# A nanobody against the sigma-70 factor

The starting design is a nanobody that rests against the helices and loops of a bacterial RNA polymerase sigma-70 factor, mainly through CDR2 and CDR3.

Target: MGKEEFKRLFDTHFDAIRRYLYYRCSDTELASDVAQDLFTRIWEKQMDIDPLKDKALLYKMASDMIVSKFRRKKIEMNYAGSIVFTNDDSSVSDQVEYEELARKYSSTLVKMPEKQRTAYMMSREESLKYSEIAERLNISVKAVEKRMAGALELLRRELSI

Starting nanobody: QVQLVETGGGLVQTGGSLRLSCKASGRTSSIFVMGWFRQAPGKERDFVAKIQVLAGTTTYADSVKGRFTISRDNASNMVYLLMNNLKPEDTAVYYCAAFGLEAPDPLDPNYVDYWGQGTQVTVSS

Computed backbone of the complex, before any changes:
């Protein structure tokens, strides 16, 4: 793979992969590190990856790498981490109610099982259809539906809606 | 239990700009996505833009990317659509839309939970 082809692959997929990893692990720094490591390996090993046809392969490689990083991190460290899904606003009493809802929403996403959170975030933040999520994660549409149903049930319960 | 009210429509020349506003009132805690659709005469309602209420992420139809900007004021439950470089094909009734948590496809008008009354935008040659 030439330098120009690698740059196209990176520009097309790096941010999407980084966001996917963030949806999985809830750790901005880890997600960025794994995404960088993935694309570094693609370059170092001169991997021949088609940016249009090999999306599922990229997600699979990212998945395998973050699983490995979690396993190593747990062995070497005891604990730590939290997500902050925040939006910066500046208004009066309505802002206080918004901030409370936003914190509850973020805490619910942190507590959500990883598979449910990932499917939910890909649907809502990436605007992907269930079939597109299924393709990228190499699972059935029925599996996506089940994960989404679980995510929505948890959100309904925790947000009292 | 949610009411959406649009303002800002009108007549404008090709190349001009308009800013639409939408205020949500009522049980607004049930709103997770707000956005805009439009319906030209004899056509179906088509997606224009949406914004995630809590995350702030925006999405645009290809036909308006780079010309339209959606934004919102979190505290006032206001959503805005700034429309620049308007073209005659942008002529339509513009509808504010809100989606709850359960909407599986926020780009499909059939899944919209709440609609505004619509505001006419007319772009003249």
């Amino acid at each position: 793979m030439g330098k120009e082809e690698f740059k196209r692959l990176f520009d097309t997929h790096f941010d999407a992969i980084r966001r996917y990893l963030y949806y999985r692990c809830s750790d901005t720094e880890l997600a960025s590190d794994v995404a960088q490591d993935l694309f570094t390996r693609i370059w170092e090993k001169q991997m021949d990856i088609d940016p249009l046809k090999d999306k599922a392969l990229l997600y699979k490689m990212a998945s395998d790498m973050i699983v490995s990083k979690f396993r190593r991190k747990k062995i070497e460290m005891n604990y730590a981490g939290s997500i902050v899904f925040t939006n910066d606003d500046s208004s009066v009493s309505d802002q206080v109610e918004y901030e409370e809802l936003a914190r509850k929403y973020s805490s619910t996403l942190v507590k959500m099982p990883e598979k449910q959170r990932t499917a939910y975030m890909m649907s809502r933040e990436e605007s992907l259809k269930y079939s597109e999520i299924a393709e990228r994660l190499n699972i059935s549409v029925k599996a996506v539906e089940k994960r989404m149903a679980g995510a929505l049930e948890l959100l309904r319960r925790e947000l009292s809606i | 239990q949610v009411q959406l009210v649009e303002t800002g429509g009108g007549l404008v020349q090709t190349g001009g700009s308009l800013r639409l506003s939408c205020k949500a009132s009522g049980r607004t805690s049930s709103i997770f996505v707000m956005g805009w659709f439009r319906q030209a005469p004899g056509k179906e309602r088509d997606f224009v833009a949406k914004i995630q209420v809590l995350a702030g992420t925006t999405t645009y139809a290809d036909s308006v990317k780079g010309r339209f900007t959606i934004s919102r004021d979190n505290a006032s439950n206001m959503v805005y659509l700034l429309m620049n470089n308007l073209k005659p094909e942008d002529t339509a009734v513009y509808y504010c839309a809100a989606f709850g948590l359960e909407a599986p496809d926020p780009l499909d008008p059939n899944y919209v939970d709440y609609w505004g009354q619509g505001t006419q935008v007319t772009v003249s040659s």

Binder L54 and F32 lie on a hydrophobic stretch around target Y105, binder L101 sits against target L152 and L155, and hydrogen bonds reach target Y98, R124, E125 and S127. Numbering is sequential along each chain, and both chains have an L101. All structures and outcomes here are computed predictions, and no affinity has been measured.

## The CDR2 and CDR3 loops

Trial 1 makes L54F + D105Y. Binder L54 touches target Y98, L101, A102 and Y105, while D105 has no steady partner. Predicted affinity is higher, and both edits are kept. F54 has the same neighbors but loses a backbone hydrogen bond to Y98, and binder Y105 now lies against target S127, L128 and K129. Either ring may help by covering more surface.

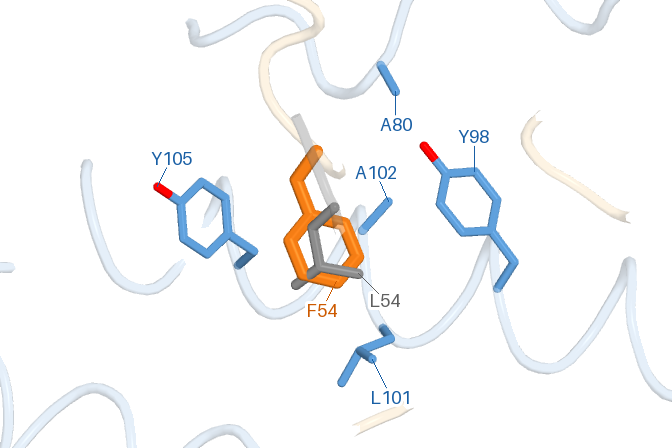
L54F, with the old side chain gray, the new one orange, and target Y98, L101, A102 and Y105 blue. The close-ups each come from a single predicted structure, whose polar contacts are dashed; the description keeps to bonds found in a majority of the models.

Trial 2 applies Q52E + L107E to the best design so far. Binder Q52 grazes target R124 and E125, and L107 rests on target S127. The pair is predicted to be deleterious. The pose shifts: E107 hydrogen-bonds to S127, binder P104 engages target S123 and Y130, and E52 sits near the similarly charged E125. These contacts do not single out a cause.

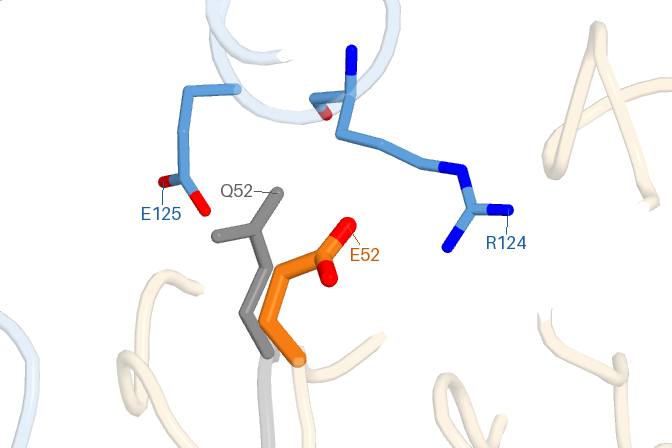
Q52E beside target R124 and E125.

Trial 3 is F54S + T59N. Binder F54 covers the target's Y98 patch, and T59 brushes target S127. The variant ranks far lower and cannot be placed reliably. Serine probably leaves the hydrophobic patch uncovered, though T59N may contribute.

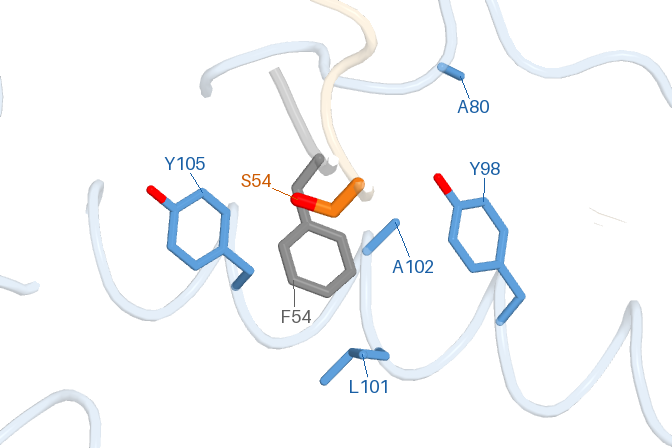
F54S among target Y98, L101, A102 and Y105.

Trial 4 makes S29M + L101M. Binder S29 skims target L101, while binder L101 nestles against target L152, L155, R156 and I161. Predicted affinity is much lower. Both methionines keep the same partners, so the contacts do not explain the loss. Leucine's branched shape may simply fit better.

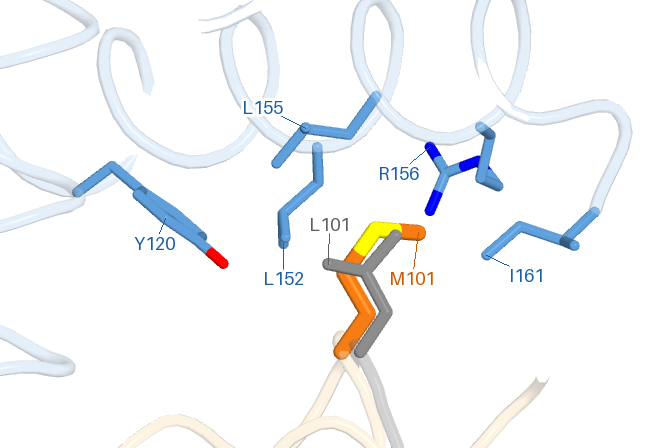
Binder L101M with target Y120, L152, L155, R156 and I161.

Trial 5 combines F54L + A103V + Y105L + L107F. Binder F54 lies on the Y98 patch, the A103 backbone bonds to target R124, and Y105 and L107 meet the target's S127 loop. The combination is computed to be strongly unfavorable. No dependable pose emerges. Losing the rings at 54 and 105 is one plausible cause.

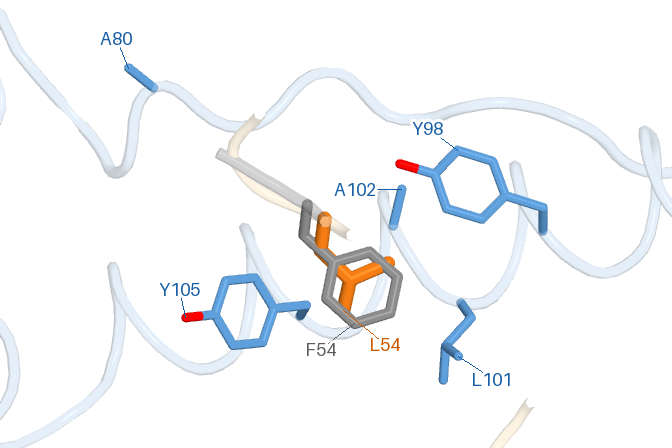
F54L against target Y98, L101, A102 and Y105.

In trial 6, P104Y + Y105L, binder P104 starts in light contact with target S123, R124 and Y130, and Y105 lies along the S127 loop. This design ranks lower. Y104 leans on target Y130, but L105 has no lasting contact, suggesting that a neighboring ring cannot replace the one at 105.

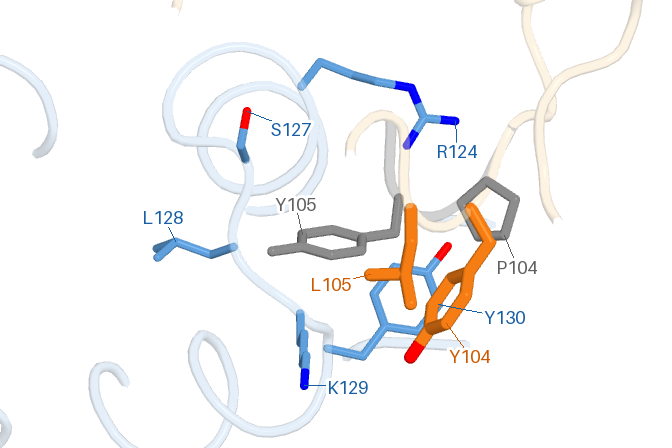
Binder P104Y + Y105L near target R124, S127, L128, K129 and Y130.

## CDR2 between target Y98 and E125

Trial 7 makes F54Y + T59S, changing the binder's ring on the Y98 patch and its faint contact with target S127. The pair is predicted to be neutral and is not kept. Both contacts persist, so the patch appears to accept a hydroxyl without rewarding it.

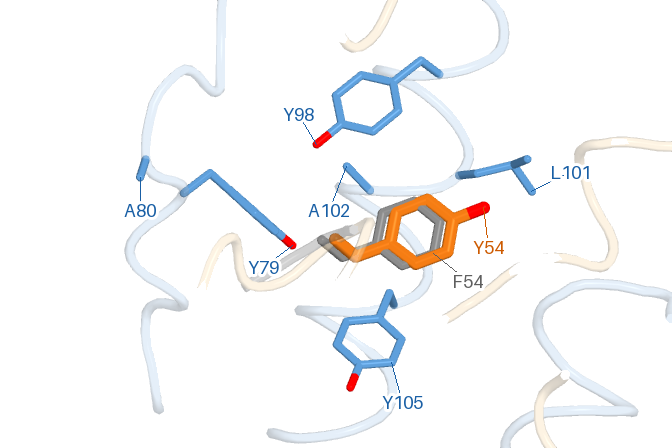
F54Y with target Y79, Y98, L101, A102 and Y105.

Trial 8 is S29V + K50R + V53P + F54W. Binder S29 grazes target L101, K50 hydrogen-bonds to target R124 and S127, and the V53 backbone bonds to target Y98, beside F54. Predicted affinity is far lower, and the pose is uncertain. Proline could distort the loop or tryptophan could crowd the patch, but no edit is tested alone.

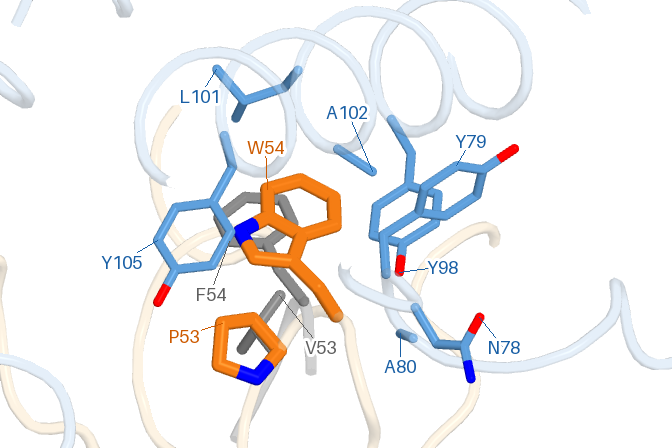
F54W + V53P, laid onto the earlier design's pose, near target Y98, L101, A102 and Y105.

Trial 9 makes Q52E + A55T. Both original binder residues just reach target E125, and Q52 also brushes target R124. The pair is computed to be favorable and is carried forward. T55 touches and hydrogen-bonds to E125, E52 rests against R124, and binder T59 gains a hydrogen bond to target S127. These gains may outweigh repulsion between E52 and E125.

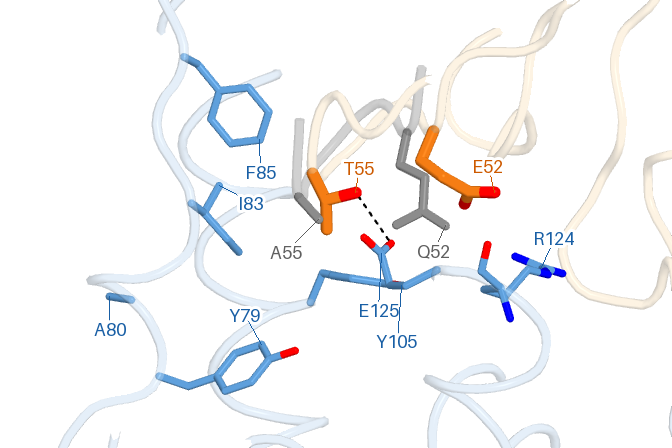
A55T + Q52E with target F85, Y105, R124 and E125.

## CDR3 at target R156 and the S127 loop

Trial 10 combines E102S + P106H + L107E + N110D. Binder E102 forms a salt bridge with target R156 and L107 touches target S127, while P106 and N110 lack steady partners. The variant ranks higher and becomes the best design so far.

S102 hydrogen-bonds to R156, H106 meets target R124, and D110 stays out of contact. E107 bonds to S127 as binder K50 and T59 lose their bonds to it. CDR3 may fit better overall. Q52E and L107E, unfavorable together in trial 2, are now both present, so their effect probably depends on their surroundings.

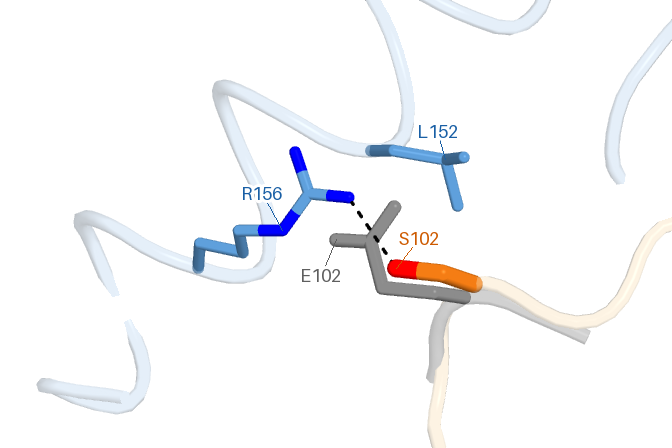
E102S beside target L152 and R156.

Trial 11 is T59I + Y105S. Binder T59 touches target S127, and Y105 covers target L128 and K129. Predicted affinity is lower. I59 keeps its contact, but S105 disengages, and the binder's P104 and E107 lose their interactions with target Y130 and S127. The tyrosine may help seat this whole stretch of CDR3.

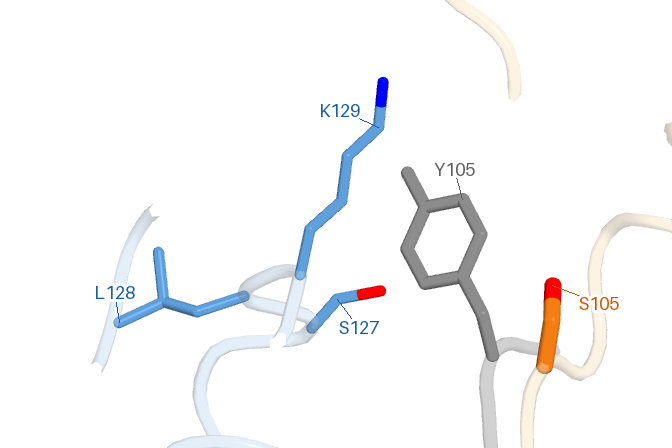
Binder Y105S with target S127, L128 and K129.

## The hydrophobic patches and their edges

Trial 12 makes V53A + L101F. Binder V53 bonds through its backbone to target Y98, and L101 occupies the target's L152 patch. The edits are predicted to be strongly deleterious, leaving no trustworthy pose. Phenylalanine may be too bulky here, or alanine may support CDR2 poorly.

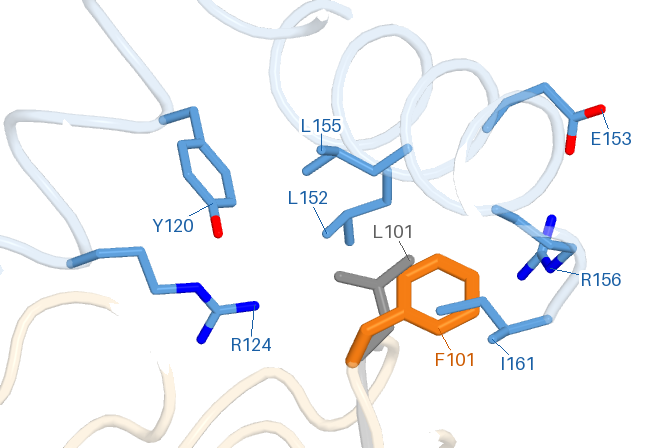
Binder L101F among target Y120, L152, L155, R156 and I161.

Trial 13, F54Y + L101P, changes the binder residues on the Y98 and L152 patches. Binder L101 also makes a backbone hydrogen bond to target R124. The design ranks far lower, with its placement unresolved. Since F54Y is tolerated in trial 7, suspicion falls on proline, which shortens the side chain and constrains the backbone.

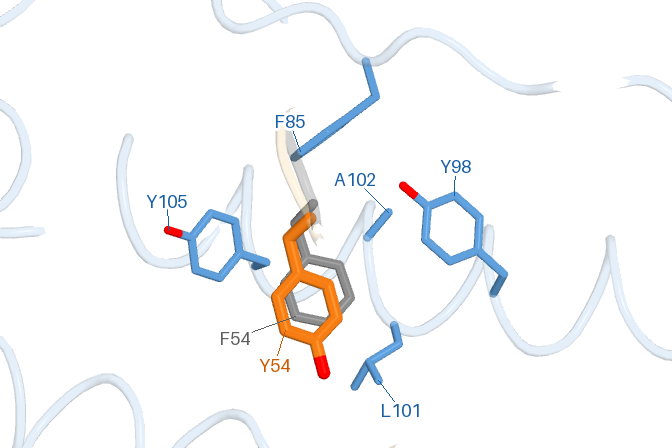
F54Y, laid onto the earlier design's pose, with target F85, Y98, L101, A102 and Y105.

Trial 14 is F32Y + E52D. Binder F32 contacts target Y105, L159 and I161, and E52 lies against target R124. The pair is computed to be highly unfavorable, and no reliable pose results. The hydroxyl may be costly to bury, or the shorter aspartate may miss R124.

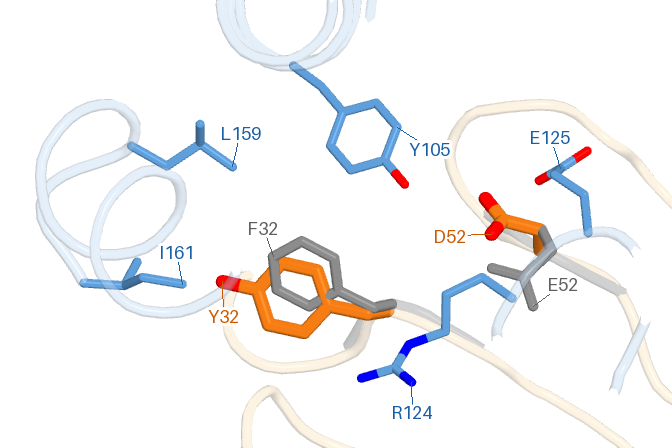
F32Y + E52D, laid onto the earlier design's pose, near target Y105, R124, E125, L159 and I161.

Trial 15 makes F54L + Y105D, restoring the starting residues where binder rings cover the Y98 patch and target L128 and K129. Predicted affinity is much lower. L54 regains its backbone bond to Y98 but loses target A102, and D105 forms a salt bridge with K129. Binder F32 loses target Y105, and K50 and T59 replace E107 in bonding to S127. The polar gains apparently cannot make up for aromatic packing.

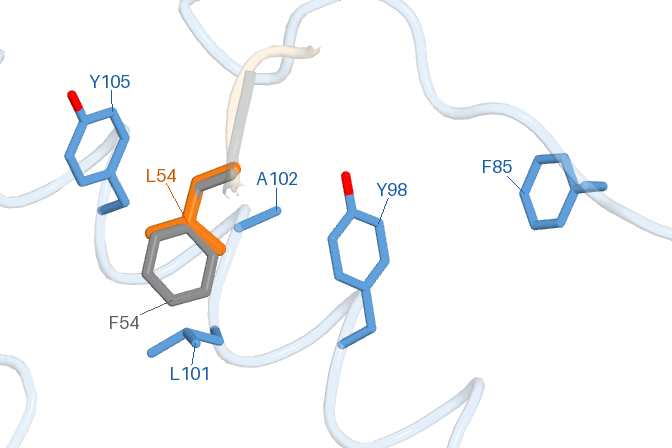
F54L beside target F85, Y98, L101, A102 and Y105.

## What the interface asks of a binder

The best design overall comes from trial 10 and ranks far higher than the start. It carries Q52E + L54F + A55T + E102S + D105Y + P106H + L107E + N110D.

Final nanobody: QVQLVETGGGLVQTGGSLRLSCKASGRTSSIFVMGWFRQAPGKERDFVAKIEVFTGTTTYADSVKGRFTISRDNASNMVYLLMNNLKPEDTAVYYCAAFGLSAPYHEDPDYVDYWGQGTQVTVSS

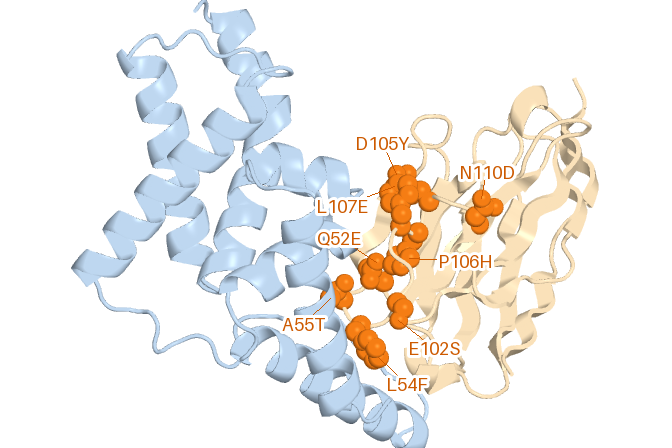
The final complex, with the target pale blue, the binder pale orange, and side chains that differ from the start as orange spheres.

The predictions favor phenylalanine or tyrosine at binder position 54 on the target's Y98 patch, leucine at 101 on the L152 patch, and tyrosine at 105 against target L128 and K129. With less certainty, they favor keeping binder F32.

Around this packing, the preferred design places polar side chains: binder T55 and T57 at target E125, E52 and H106 at R124, S102 at R156, and E107 at S127. The binder backbone at 53, 101 and 103 adds hydrogen bonds.

The predictions disfavor variants that remove the rings at 54 or 105, replace leucine at 101, or put proline at 53 or 101. Because the edits always come in groups, each preference for a single position remains an inference.